# Substitutions in a minibinder against Encephalitozoon IF-5A

The target was translation initiation factor IF-5A from Encephalitozoon.

Target sequence: MEKLRFEETPTSPKDIRSGNYIKIEVNGQMKSAQVLETSSVKNGKHGAAKTTISSKILSTGSNHKGIYTANDSIIVCRPEKVQLKLIDISGTSITFTDSSGSFDSVDVAGRMSSEDVNKIVQTVEGSNSESFDLSLRVLPDFYKLESVRPSSGAGGTAAGG

Starting binder: MRELTEEEKKMARRLERFERVYEKLKRSKNVSPEQVEEFRRLLEQIRRQFEELMRRNARRFFQ

The predicted pose of the binder on its target:
Amino acid sequence: MEKLRFEETPTSPKDIRSGNYIKIEVNGQMKSAQVLETSSVKNGKHGAAKTTISSKILSTGSNHKGIYTANDSIIVCRPEKVQLKLIDISGTSITFTDSSGSFDSVDVAGRMSSEDVNKIVQTVEGSNSESFDLSLRVLPDFYKLESVRPSSGAGGTAAGG
Amino acid sequence: MRELTEEEKKMARRLERFERVYEKLKRSKNVSPEQVEEFRRLLEQIRRQFEELMRRNARRFFQ
Repeated sequence: MEKLRFEETPTSPKDIRSGNYIKIEVNGQMKSAQVLETSSVKNGKHGAAKTTISSKILSTGSNHKGIYTANDSIIVCRPEKVQLKLIDISGTSITFTDSSGSFDSVDVAGRMSSEDVNKIVQTVEGSNSESFDLSLRVLPDFYKLESVRPSSGAGGTAAGG
Repeated sequence: MRELTEEEKKMARRLERFERVYEKLKRSKNVSPEQVEEFRRLLEQIRRQFEELMRRNARRFFQ
């Protein structure tokens, strides 16, 4: 089930901008990172332009610096901001309905911080609401919680304009 | 009637949520019968968990 997806776009290093989310290789593993700065040096010297990209690895908070040439291709991830109707969390498995009304479950173990999981658990367990509004940013190896709160209104009545 | 434990209250709320979602899924035009049945099986799992919790706690209460 691919209800939690993101877009990946192979991108030239010179087109990477601060704030972009990228996939980088660290010790043989692909990690999601957010770009902090870029700089490019165009030769005066014999050669291909070099682009330096400084980023922060999301899972660890560590800084990374990569040096790339025009022949390199970097995956830019556009995190999909996802709004779900959360029904339940059990351990690290979340159950929700999406905007189409379809139901699904996803295990977020190893892909969401324990602090975010605990926030979801505390919100669900602390409320009598029948569902919860869950907002996530979805990245290749990480789900970032933006918000979770009880849904307003008792079910089927939408506030209409 | 005895007071429910906090764990029992949480499970009761959980079961109620699943029951309400199930009723909405049954009426939805956009949800396949297969998804509705899958959710129904999940609801039954949750119901059995709640019933087992209630039985386990009732045994302790009467000892």

All structures and binding effects described here were computed predictions, not laboratory measurements.

## Helix 1 and the target's E125–E130 segment

With K10->I and V21->H in helix 1 and R56->E in helix 2, the binder was predicted to outbind the starting sequence. I10 gave up the lysine's salt bridge to target E125 but still packed against it. H21 kept the valine's contact with target I87, and its polar ring also reached target E130, hydrogen-bonding to its backbone. Position 56 made no lasting contact. None could be credited individually, and all three entered the working design.

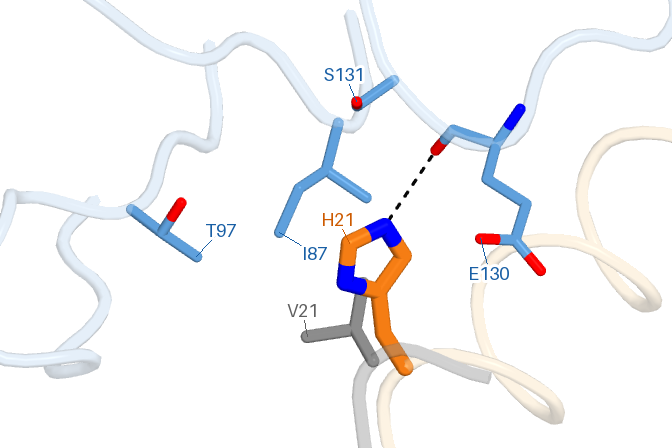
Binder V21->H is shown near target I87 and E130, with the old side chain gray, the new one orange and target residues blue. Here and below, any dashes link polar atoms that lie close in one sampled model; the description keeps to bonds found in a majority of the models.

Editing helix 1 by K24->S was expected to make binding weaker. Serine, short and uncharged, lost the salt bridge to target E130. The H21 hydrogen bond and the contact of binder R17 with target F132 also disappeared, suggesting that the lysine helped hold this loop against the helix. K24 was retained.

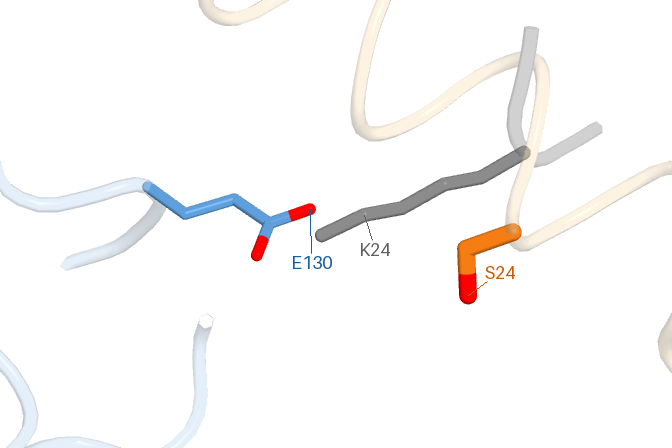
Binder K24->S is shown with target E130.

Engineering F39->Y into helix 2 gave the target a much looser predicted partner. Both rings packed against target F103, but the added hydroxyl gained no hydrogen bond to the target, and binder R17 lost its salt bridge to target D88. An unpaired polar group may have been costly in this hydrophobic patch. F39 stayed.

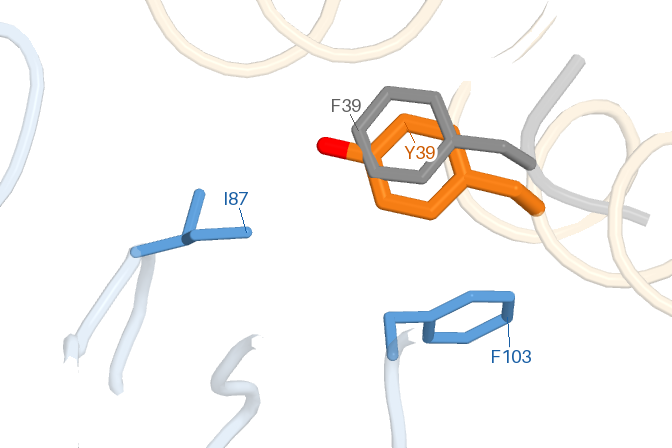
Binder F39->Y is shown with target I87 and F103.

With R13->E in helix 1, the modelled binder fell far short of the working design. The arginine had hydrogen-bonded to the backbone of target E125 and rested against target N128. Glutamate cannot donate that bond and could be repelled by this acidic region, although the complex was too uncertain to assign new contacts. The substitution was dropped.

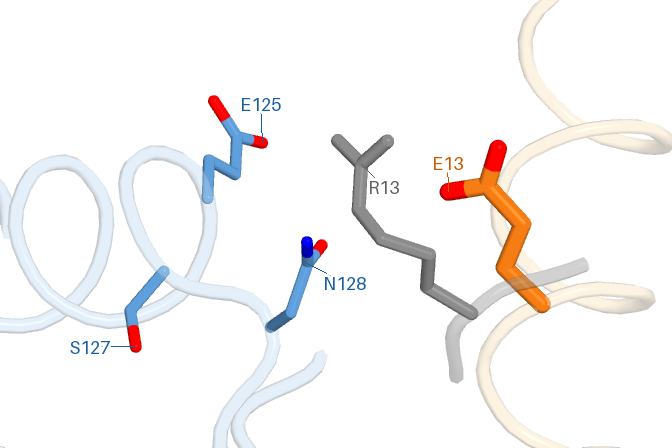
Binder R13->E is shown with target E125, S127 and N128.

## The surface around target F103

After L42->I in helix 2, the binder was predicted to bind more strongly, and the substitution was carried forward. Both isomers packed against F103 on a target strand, so the contacts did not explain the gain. Isoleucine's different branching may have fitted the ring better.

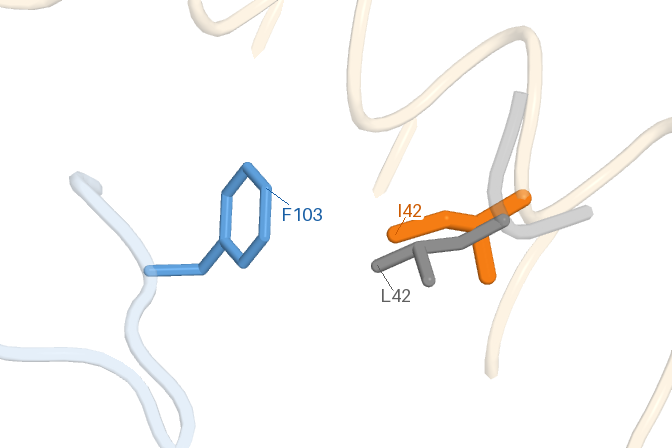
Binder L42->I is shown with target F103.

Introducing L25->Y into helix 1 left the target with an essentially unchanged partner in the prediction. Tyrosine kept the leucine's contact with target F103, reached target I87 and hydrogen-bonded to target T97. Binder R17, however, lost its salt bridge to target D88, possibly offsetting these additions. The working design kept L25.

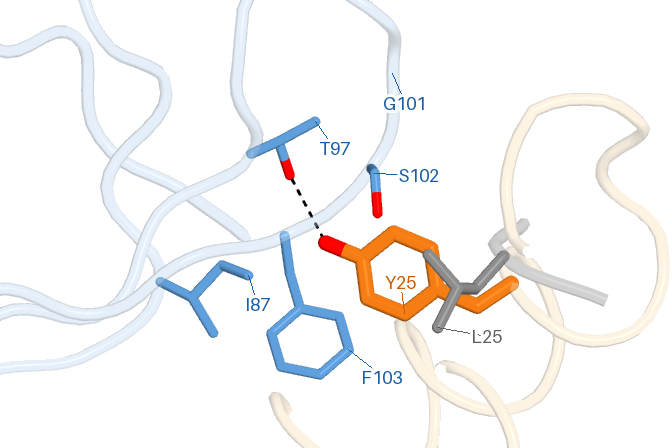
Binder L25->Y is shown with target I87, T97 and F103.

With Q35->K in helix 2, the binder appeared to outbind the working design in the model. Lysine lost the glutamine's hydrogen bond to target S102 but kept the one to the target F103 backbone. It also packed against F103, while binder L25 gained contact with S102. A long aliphatic stem ending in a hydrogen-bond donor seemed to suit this site, and K35 was adopted.

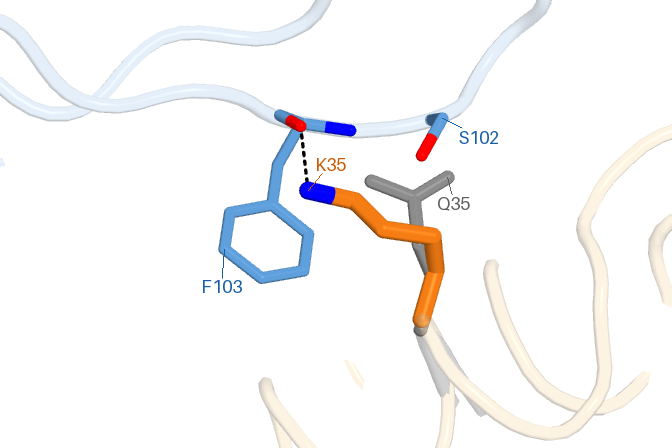
Binder Q35->K is shown with target S102 and F103.

## Helix 1 opposite target I87, D88 and E130

The helix 1 substitution R17->K was predicted to weaken binding greatly. Arginine had linked the target's I87 backbone and D88 carboxylate to its S129, E130 and F132. Lysine shifted toward the loop, bonding to the S127 and S129 backbones and leaving I87, D88 and F132. New interactions of binder R13 and K35 with target N128 and D104, respectively, did not compensate. The broad guanidinium group probably mattered beyond its charge, and R17 was retained.

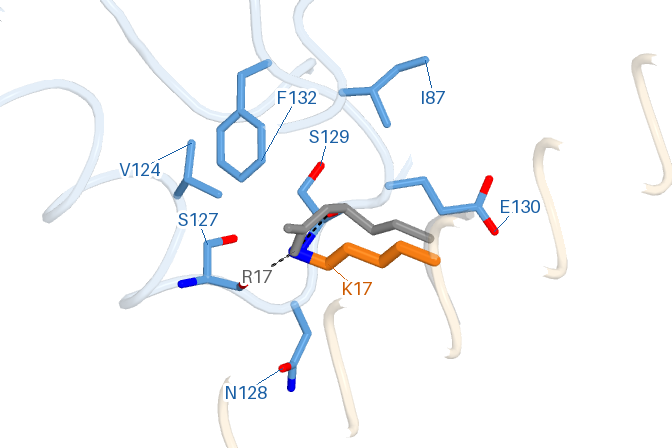
Binder R17->K is shown with target I87, S127, S129, E130 and F132.

Combining F18->V and R20->D in helix 1 with F39->M in helix 2 made the binder a far looser computed partner. The smaller V18 still touched target D88 but lost I87. D20 replaced packing against target E130 with a nearby like charge, while M39 still met target F103. Binder R17 also traded its bonds to I87 and D88 for one to the target S129 backbone. Lost packing and repulsion were both plausible causes, and the set was discarded.

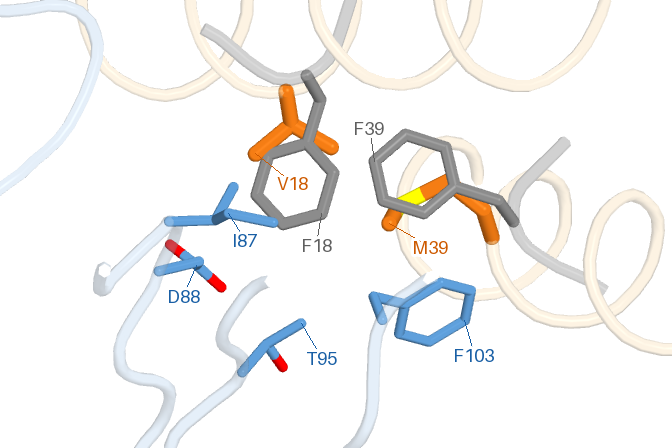
Binder F18->V and F39->M are shown with target I87, D88 and F103.

With F18->Y alone, the binder was expected to roughly match the working design. The ring remained against target I87 and D88, and its hydroxyl hydrogen-bonded to D88. That bond may only have repaid the cost of shedding water. F18 stayed.

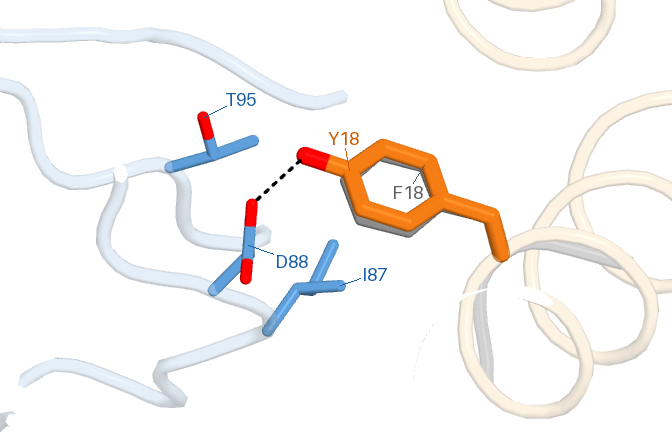
Binder F18->Y is shown with target I87 and D88.

When helix 1 was edited by K9->Q, E16->K and R20->L, predicted binding remained about as strong. Positions 9 and 16 had no persistent target contact before or after. L20 only grazed target E130, where arginine had packed, suggesting that this contact was dispensable. None was carried forward.

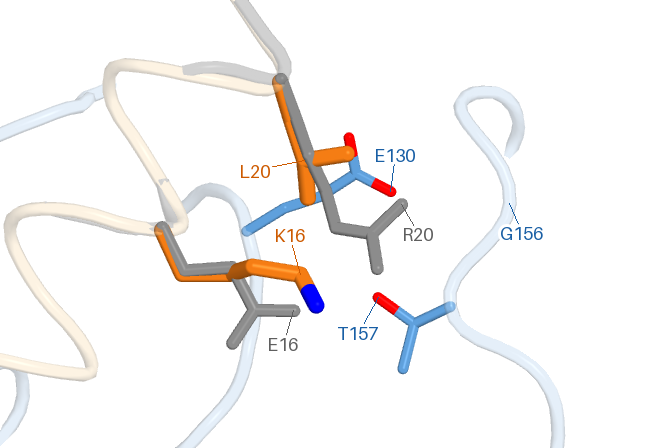
Binder R20->L and E16->K are shown with target E130, G156 and T157.

## Helix 2 and the target's strands

Engineering in E16->D on helix 1, with K35->Q and F39->L on helix 2, produced a much looser modelled partner. Position 16 remained off the target. Q35 kept the hydrogen bond to the target F103 backbone but packed against S102 instead of F103, and L39 still touched F103. Binder L25 and V31 lost target S102, and binder R17 lost its salt bridge to target D88. Undoing the earlier gain at position 35 probably contributed, but the effects were inseparable. The set was rejected.

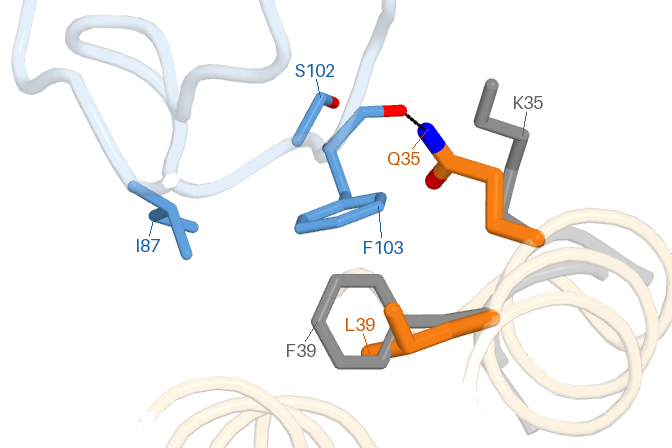
Binder K35->Q and F39->L are shown with target I87, S102 and F103.

With I42->Y, the binder was predicted to underperform the working design by a wide margin. Tyrosine kept contact with target F103 and added packing and a hydrogen bond to target T95. Binder F39 now touched target I87, but binder L25 lost F103. The bulky ring may have disturbed the hydrophobic cluster, and I42 was kept.

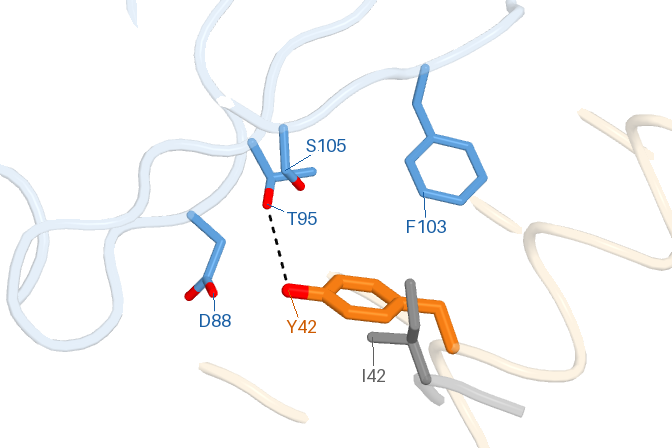
Binder I42->Y is shown with target T95 and F103.

Editing the binder by E16->D, K24->W and F39->L was expected to make it bind far less strongly. W24 exchanged the salt bridge to target E130 for packing against target G101. D16 made no lasting contact, and L39 remained on target F103. Binder F18 reached target T95, but binder L25 lost target S102 and F103, and binder R17 lost target F132. The result was consistent with a need for K24, though the other substitutions could have contributed. All were dropped.

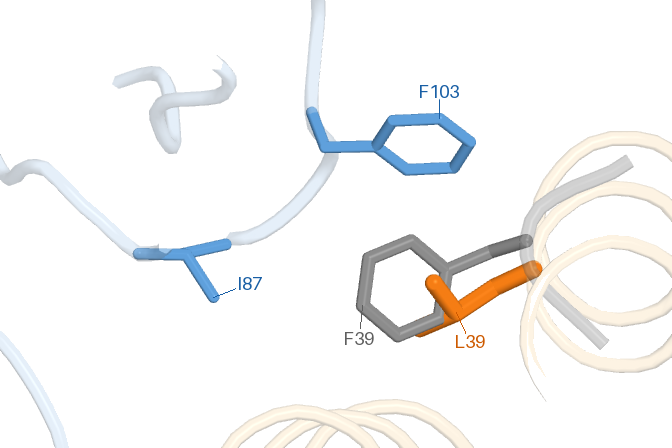
Binder F39->L is shown with target I87 and F103.

With F39->W engineered in, the target had a practically unchanged predicted partner. The larger ring reached target I87 and T95 as well as F103, while binder F18 lost I87 and binder I42 lost F103. Packing seemed to be redistributed, and the tolerance of tryptophan argued against size alone as the problem with tyrosine here. F39 was retained.

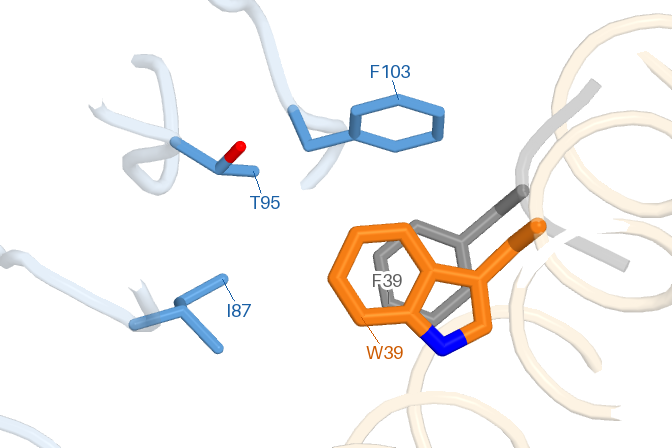
Binder F39->W is shown with target I87, T95 and F103.

With E38->D in helix 2, the binder appeared to match the working design in the prediction. The shorter side chain scarcely reached target F103, and binder K35 also stopped packing against it. These contacts therefore seemed minor, leaving the basis of lysine's earlier advantage uncertain. E38 stayed.

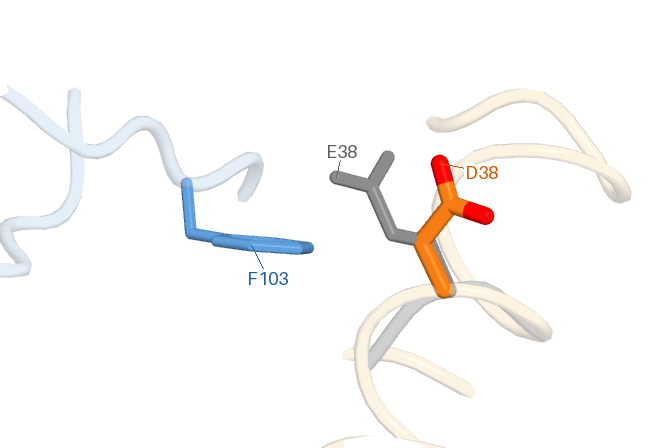
Binder E38->D is shown with target F103.

After A58->D, near the end of helix 2, the binder was computed to bind about as strongly as before. Neither residue engaged the target consistently, so the added charge presumably had little to act on. It was not adopted.

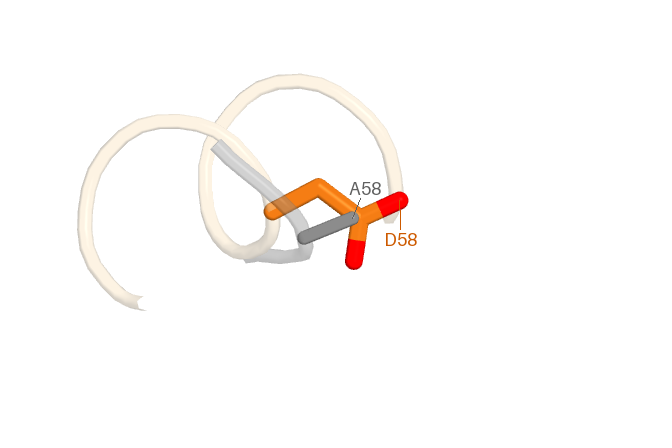
Binder A58->D is shown, with no target residue close enough to be drawn.

## The interface as a whole

The best design carried K10->I, V21->H, Q35->K, L42->I and R56->E. Its interface was confidently modelled, and it was predicted to bind far better than the starting binder.

Final binder: MRELTEEEKIMARRLERFERHYEKLKRSKNVSPEKVEEFRRILEQIRRQFEELMRENARRFFQ

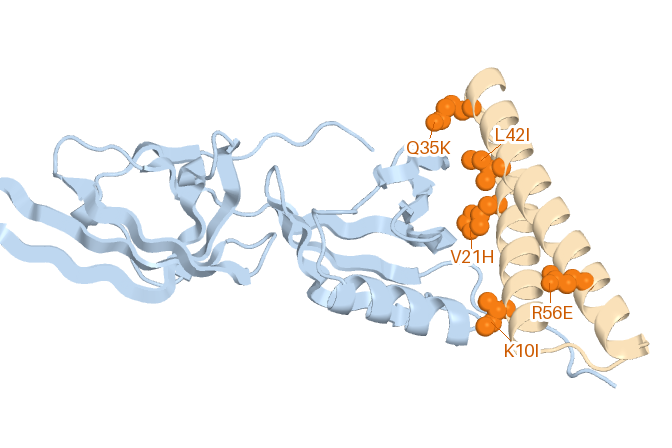
The final complex is shown with the target pale blue, the binder pale orange and side chains differing from the start as orange spheres.

Against the target's acidic D88, E125 and E130, the predictions favored long basic side chains on helix 1: arginine at 13, arginine specifically at 17, and lysine at 24. Binder R14 also paired with D88 but was never varied. Position 18 accepted phenylalanine or tyrosine against target I87, and H21 joined I87 to the E130 backbone, although its benefit was not isolated.

Around target F103, they favored isoleucine at binder position 42, phenylalanine or tryptophan at 39, leucine or tyrosine at 25, and lysine at 35. They disfavored tyrosine at 39 or 42, glutamate at 13, lysine at 17 and serine at 24. Aspartate at 20 and leucine or methionine at 39 remained suspect, having appeared only in unfavorable combinations. Extra contacts brought no predicted benefit when they displaced those of neighboring residues.